# Reshaping a nanobody against a Flavobacteriaceae PAS domain

The target is a PAS domain S-box-containing protein from Flavobacteriaceae, possibly a single domain of it, and the binder is a 114-residue nanobody. All structures and binding effects here are inferred by computation rather than observed.

Target sequence: MSEMKLYDKAAERFYRSKPLNCFPLLSHDFTCNYFDAFCEHFSDSSDLWQLSQVNNWDGFTERDKNSIKENLVVIVTDMNLKIVFASSNISDLTGYKKNEVIGRKPSMFQGSETSESVKNRIRTAVGQGRSFEETLINYKKNGSPYTCSIKGKPLFDKKGELVNFIAYERAVA

Starting nanobody: QVQLQESGGGLVQAGGSLRLSCAASGSVSDFSGMGWYRQAPGKQREFVAISDDPFLDYAGSVKGRFTISRDNAKNTVYLQMNSLEPEDTAVYYCNVRANLKQYWGQGTQVTVSA

Modelled complex:
């Protein structure tokens, strides 16, 4: 599994050596929930960093590195707008698990009340390789609408080519 | 095409300040992002700061000391560098983004003496 990171491997070996293994075997909700959230946070941060190295991103900033710690939902797409990374907290925002969104397009979250003018502004910004900030109605997996604040920006590689888009999302109001 | 004119580099003592400017011109006049990178001798080019509305981002090593600003009417980006340290010595490159591409200036030398 190429998604297994050095930190995740080290953490896995450490916890396997303990008499207590919280990941698969415990039903101590407070302890296991805290430990699971901690491991997901490290895994998401490590995955995002590894993606930055594989794609040779130029200007992967402190804001980008801290976004997962600040509990923003982070989505990265390729140039065809197919999702190649989503932070684990996407399930809290959207009801979709990470593995349900990989390979799909962010339009999967839109629905009948999603403003056409907002969609057009985002499409234009993406087509021009511009950063944007928008608020729009999205829909959870169960069909419930929510208001989503999204900030998106292009990511260039060190050769100057546009290689990805990254978006930072949260529910508002 | 895009032409970038950088200015404001020079020699300064530690603790001092410099202000870099970069004016962009040419056939493209609507820039999404304008910012600065730097390259110290023997090191890879590294990110310094970018103004790319709604994003305003800084490298951790310069946050709180450097301030980026831009004048969109003049297509000019500025980098105010305060509390300079010898480690800030580098060639500073203007970076602008338009039409799905990045463009780079020729660079301006900043030297901070101890």
């Amino acid at each position: 599994m190429s998604e297994m990171k050095l930190y995740d491997k080290a953490a896995e070996r450490f916890y396997r050596s303990k008499p207590l293994n919280c990941f698969p075997l415990l039903s101590h909700d407070f302890t296991c929930n805290y430990f699971d959230a901690f491991c997901e946070h490290f895994s998401d941060s490590s995955d995002l960093w590894q993606l930055s190295q594989v794609n040779n991103w130029d200007g992967f900033t402190e804001r980008d590195k801290n976004s997962i710690k600040e509990n923003l939902v982070v989505i990265v797409t390729d140039m065809n707008l197919k999702i190649v990374f989503a932070s684990s907290n996407i399930s809290d925002l959207t009801g979709y698990k990470k593995n349900e969104v990989i390979g799909r397009k962010p339009s999967m979250f839109q629905g009948s009340e999603t403003s056409e003018s907002v969609k057009n502004r985002i499409r234009t910004a993406v087509g021009q390789g511009r950063s944007f900030e928008e608020t729009l109605i999205n829909y959870k997996k169960n069909g419930s609408p929510y208001t989503c604040s999204i900030k998106g920006k292009p990511l260039f590689d060190k050769k100057g080519e546009l290689v990805n888009f990254i978006a930072y999302e949260r529910a508002v109001a | 095409q895009v032409q970038l004119q950088e200015s404001g580099g020079g020699l300064v003592q530690a603790g001092g300040s410099l202000r870099l400017s970069c004016a962009a011109s040419g056939s493209v006049s609507d820039f999404s992002g304008m910012g600065w990178y730097r390259q110290a001798p023997g090191k890879q080019r590294e990110f310094v700061a970018i103004s790319d509305d709604p994003f305003l981002d800084y490298a951790g090593s310069v946050k709180g000391r450097f301030t980026i600003s831009r004048d969109n009417a003049k297509n000019t980006v500025y980098l105010q560098m305060n509390s300079l340290e010898p480690e800030d010595t580098a060639v500073y490159y203007c970076n602008v983004r338009a039409n799905l591409k990045q463009y780079w200036g020729q660079g301006t030398q900043v030297t901070v003496s101890a």

Residues are numbered sequentially along each chain, not by an antibody scheme.

The starting design lays CDR2 against the target's strands. The binder's F55 sits among target R63, S131, K151, G152, K153 and Y168, with P54 alongside. Binder D52 hydrogen-bonds to S131, and D57 forms salt bridges with R63 and K153. In CDR1, D30 pairs with target R130. CDR3 rests on target Q128 through L100 and on F156 through R97 and Q102, while framework residues Y37 and F47 meet the target loop bearing D58, G59 and T61.

Each candidate is built on the best design so far, called the reference, and compared with it. Substitutions are always in the binder.

## 1. N99T

The N99T variant is predicted to associate with the target far less readily than the reference. This CDR3 position only grazes target Q128, whether as asparagine or threonine, so the contacts do not explain the drop. A β-branched residue may suit the loop's conformation poorly, but that is conjecture. The starting design remains the reference.

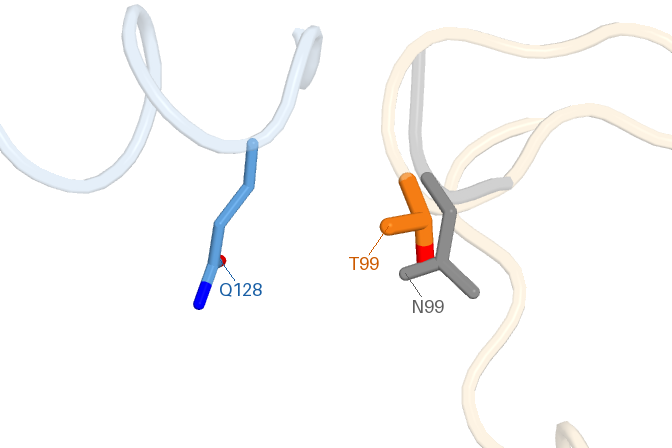
N99T beside target Q128, with the old side chain in gray, the new one in orange and target residues in blue. Dashes in these pictures mark polar contacts in a single prediction; some don't hold up in repeat predictions, and the text doesn't count them.

## 2. D52M

If D52M is made, binding is likely to be better. The CDR2 aspartate hydrogen-bonds to target S131; methionine holds S131 through a backbone hydrogen bond and also packs against target P154. Binder D53 gains its own backbone bond to S131, and the binder's K63 settles against target E62.

Binder P54 gives up its packing on S131 and F132, and Q102 leaves F156. The net gain suggests that a flexible, nonpolar side chain suits this spot better than a carboxylate, which is costly to strip of water. D52M is carried forward.

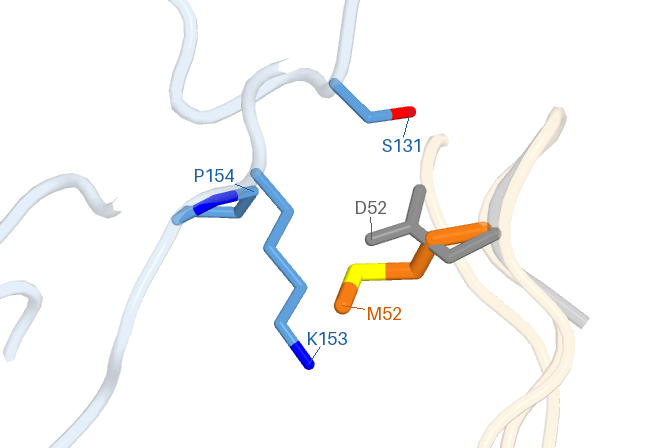
D52M with target S131, K153 and P154.

## 3. L56Y

In the L56Y variant, predicted recognition of the target is about the same. The CDR2 leucine makes a backbone hydrogen bond to target R63, whereas tyrosine only brushes that residue. Neither side chain packs appreciably on the target, which probably explains the tolerance. The reference keeps L56.

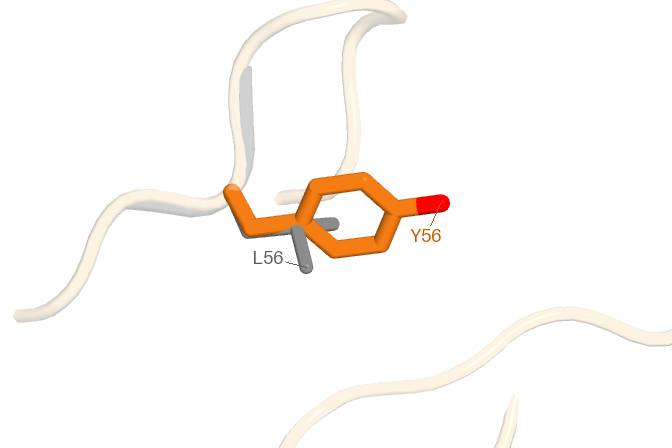
L56Y, with no target residue near enough to be drawn.

## 4. D30E and R97Y

With D30E and R97Y together, the nanobody is expected to associate far less readily. Locally, little changes: E30 keeps the salt bridge to target R130, and Y97 lies on target F156 as the arginine does.

Elsewhere, binder Y37 gains a hydrogen bond to the backbone of target G59, and M52 packs on S131. However, F47 loses G59, F55 loses target R63, K63 loses E62, and binder D57 comes close to the like-charged target D64. The interface appears to shift unfavorably, though neither substitution can be blamed individually. Both are dropped.

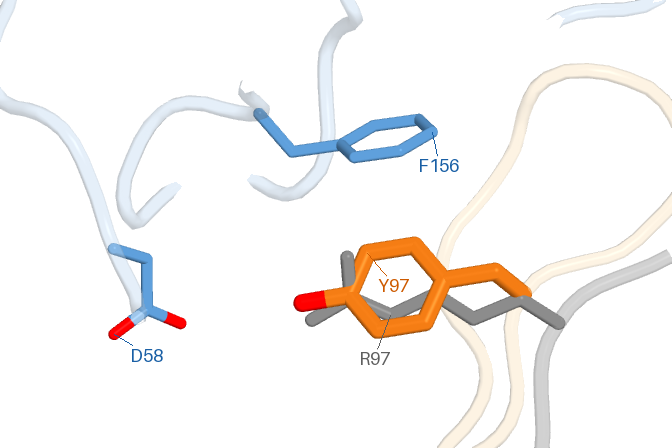
R97Y with target D58 and F156.

## 5. D30E and D57E

If D30E is paired with D57E, binding is likely to be much poorer. No reliable pose emerges, so there are no new contacts to read. In the reference, D30 pairs with target R130 and D57 with R63 and K153. Both charges survive the substitutions, which suggests that reach matters as well as charge at one or both positions. The reference stands.

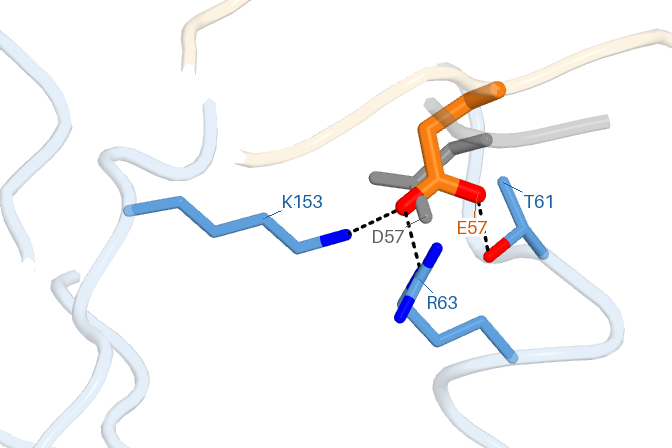
D57E with target T61, R63 and K153.

## 6. D57E

With D57E alone, predicted recognition is again far poorer. Glutamate still packs on target T61 and R63, keeps the K153 salt bridge and adds a hydrogen bond to T61. But it loses the salt bridge to R63 and brings its charge near target D64.

The backbone bonds from binder M52 and D53 to S131 also go, as does the packing of K63 on E62. One extra methylene seems enough to misplace the carboxylate and unsettle CDR2. This substitution could account for much of the previous candidate's loss, and D57 stays.

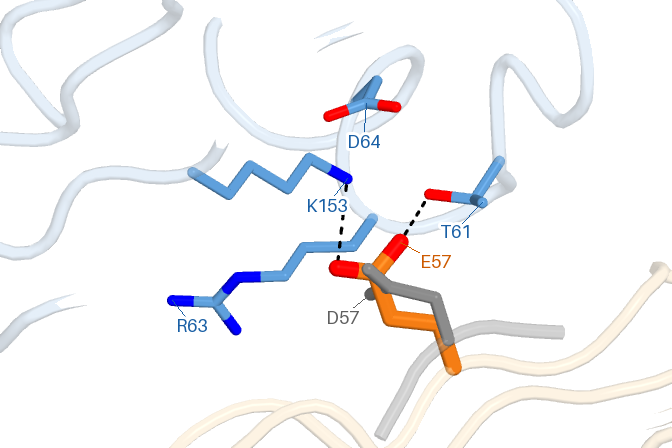
D57E with target T61, R63, D64 and K153.

## 7. Q102S

The Q102S variant is predicted to associate much less readily than the reference. The CDR3 glutamine has only a glancing contact with target G160, while serine packs on both G160 and F156, and binder L100 picks up L162.

Meanwhile, binder D53 loses its backbone bond to S131, and F55 loses target R63 and Y168. One reading is that the small residue lets CDR3 draw closer at the expense of more valuable CDR2 contacts. The substitution is not kept.

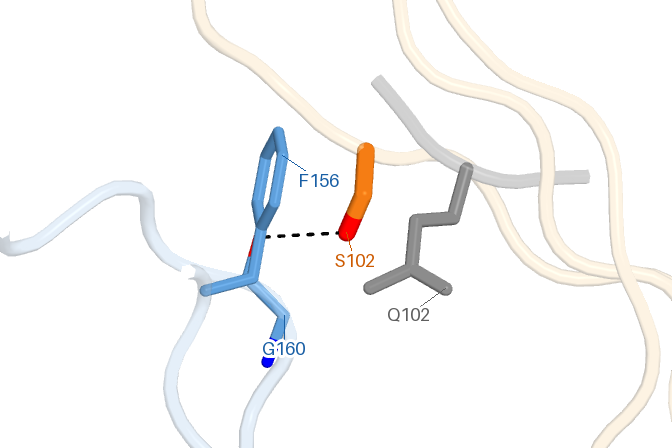
Q102S with target F156 and G160.

## 8. D57A and L100F

If D57A and L100F are made together, binding is likely to be far poorer, and the model cannot place the nanobody with confidence. Alanine removes the carboxylate that pairs with target R63 and K153, while phenylalanine enlarges the side chain resting on Q128. Given the sensitivity of position 57, the lost charge is a plausible cause, but the pair says little about L100F itself. Neither is carried forward.

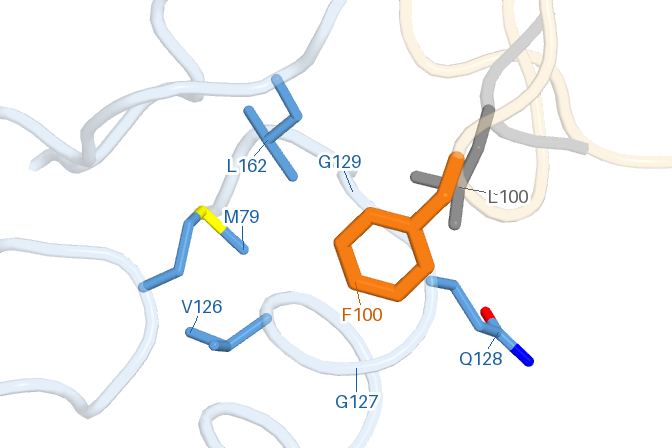
L100F with target M79, V126, G127, Q128, G129 and L162.

## 9. F55W and D57S

In the variant carrying F55W and D57S, computed recognition falls sharply, again without a dependable pose. Tryptophan puts a larger ring where phenylalanine fits against target K151, G152, K153 and Y168, and serine cannot form the aspartate's salt bridges. Crowding, lost charge or both could be responsible. The reference is unchanged.

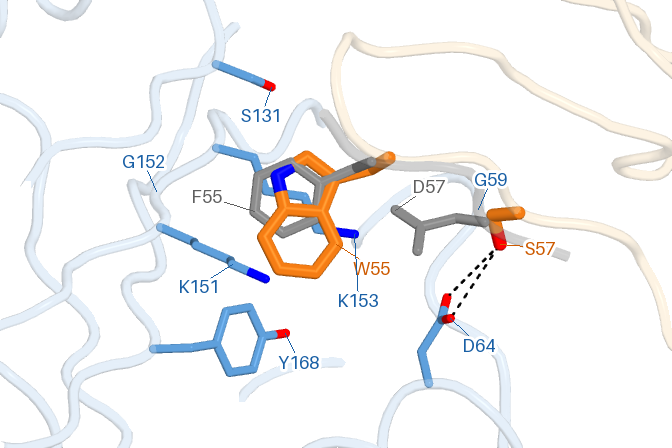
F55W and D57S with target G59, D64, S131, K151, G152, K153 and Y168.

## 10. F55Y and D57Y

The F55Y and D57Y variant is expected to associate far less readily, and its pose is too uncertain to interpret. The first substitution adds a hydroxyl to a well-packed ring; the second puts a bulky, neutral residue beside target R63 and K153. Since position 57 changes too, this does not show whether tyrosine alone is tolerated at 55. Both are set aside.

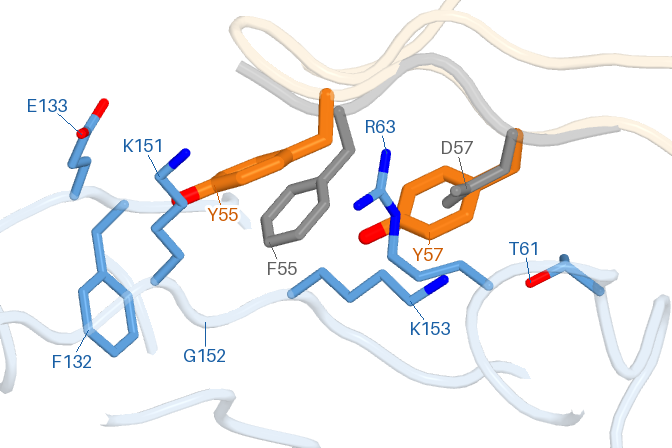
F55Y and D57Y laid onto the earlier design's pose, with target T61, R63, F132, E133, K151, G152 and K153.

## 11. P54V and Q102L

If P54V and Q102L are made, binding is likely to improve. In the reference, P54 packs only on target E133. Valine packs on S131, F132, E133 and K151, and makes backbone hydrogen bonds to S131 and K151. Unlike proline, it has a backbone NH to donate, a natural advantage beside a strand.

Binder F31 gains a backbone bond to target R130, D53 forms a salt bridge with that arginine, and M52 trades its S131 hydrogen bond for packing. L102 skims G160 much as glutamine does. The contacts point toward V54, although the substitutions are not tested separately. Both enter the reference.

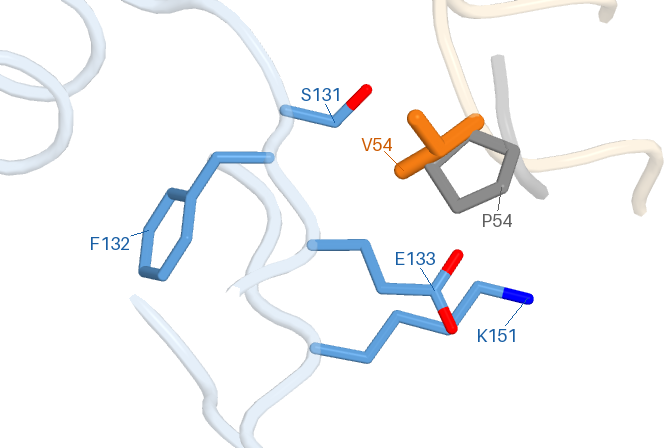
P54V with target S131, F132, E133 and K151.

## 12. F31L and R97K

In the F31L and R97K variant, predicted recognition is much poorer, with no trustworthy pose. In the reference, F31 bonds to target R130 through its backbone, while R97 packs on F156 and hydrogen-bonds to the backbone of G160. Leucine might support CDR1 less well, and lysine lacks arginine's flat, multi-donor guanidinium group. Their effects cannot be separated, and neither is kept.

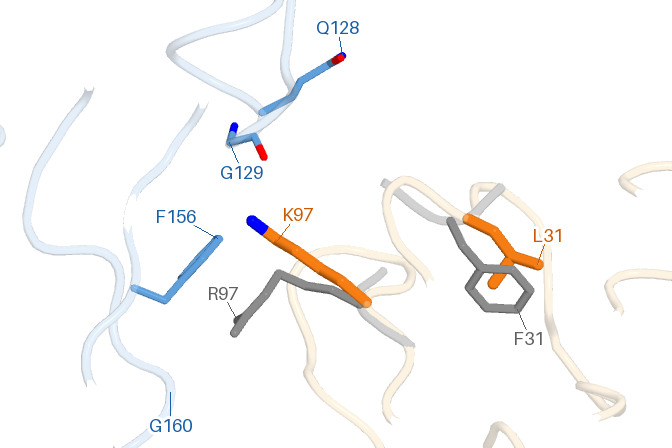
R97K and F31L laid onto the earlier design's pose, with target Q128, G129, F156 and G160.

## 13. D57S

The D57S variant is predicted to associate far less readily than the reference. Serine forfeits the salt bridges and the packing on target T61 and R63, leaving only a faint contact with K153. The loss spreads: binder F47 comes off T61, V54 off E133 and F55 off R63. Taken with D57E, this suggests that the site needs both a negative charge and the length of aspartate. D57 is retained.

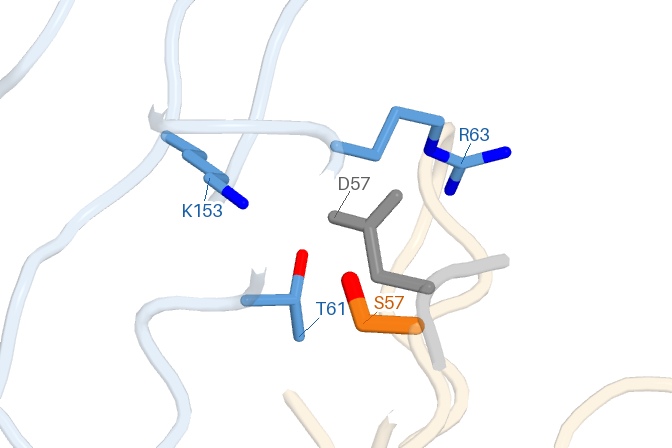
D57S with target T61, R63 and K153.

## 14. F55D

If F55D is made, binding is likely to be far poorer, and no convincing pose is found. With target R63, K151 and K153 nearby, an acid might look attractive. But phenylalanine packs against those residues and against G152 and Y168, and the long side chains of lysine and arginine offer considerable nonpolar surface. Aspartate presumably cannot replace that packing. F55 stays.

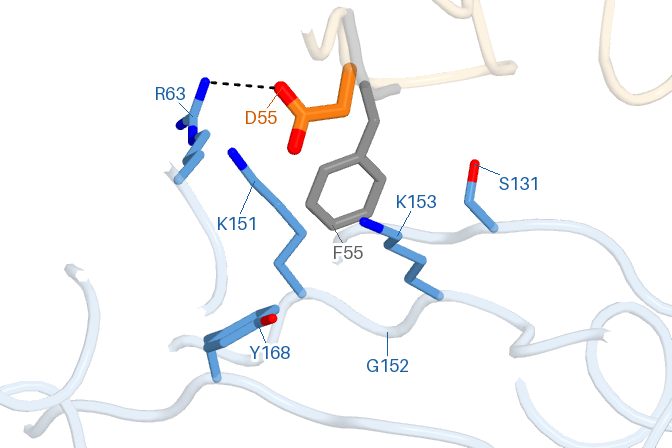
F55D with target R63, S131, K151, G152, K153 and Y168.

## 15. L100F and L102R

In the variant with L100F and L102R, predicted recognition is better. Leucine 100 packs only on target Q128, whereas phenylalanine spreads across G127, Q128, G129, F156 and L162. At 102, arginine turns a marginal contact with G160 into packing, hydrogen-bonds to the backbone of K158 and forms a salt bridge with target D58. Binder N99 now packs on Q128 too.

Both substitutions make plausible contributions, so neither takes sole credit, and both are kept. The presence of F100 here also suggests that D57A was the main liability in candidate 8.

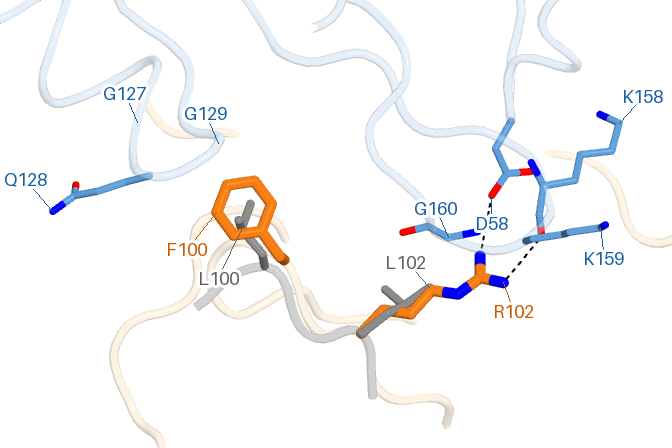
L100F and L102R with target D58, G127, Q128, G129, K158, K159 and G160.

## The resulting design and what the target favors

The best design overall is candidate 15, which differs from the start by D52M, P54V, L100F and Q102R. It is predicted to bind far better than the starting nanobody, with a confidently modelled interface.

Final nanobody: QVQLQESGGGLVQAGGSLRLSCAASGSVSDFSGMGWYRQAPGKQREFVAISMDVFLDYAGSVKGRFTISRDNAKNTVYLQMNSLEPEDTAVYYCNVRANFKRYWGQGTQVTVSA

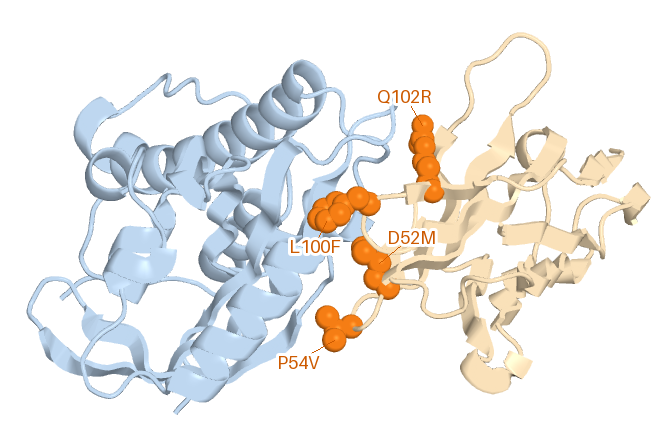
The whole final complex, with the target in pale blue, the binder in pale orange and the side chains that differ from the start as orange spheres.

The predictions favor an interface centered on CDR2. The binder's F55 supplies an aromatic ring against the target strand from K151 to K153, and D57 a short acid paired with R63 and K153. Methionine at 52 and valine at 54 add nonpolar packing around target S131, with backbone hydrogen bonds from positions 53 and 54. Position 56 accepts either leucine or tyrosine.

Around that center, the favored design meets target R130 with the acids D30 and D53. In CDR3 it places an aromatic residue at 100 between target Q128, F156 and L162, keeps R97 on F156, and uses a long, basic side chain at 102 to reach target D58. The support for positions 54 and 100, and for arginine at 102, comes from paired substitutions.

The predictions argue against lengthening or neutralizing D57, putting an acid at 55, threonine at 99 or serine at 102. Changes at 30, 31 and 97, and larger rings at 55, fare badly only in pairs, so their individual costs remain uncertain. New contacts at the periphery appear worthwhile only when CDR2 stays seated.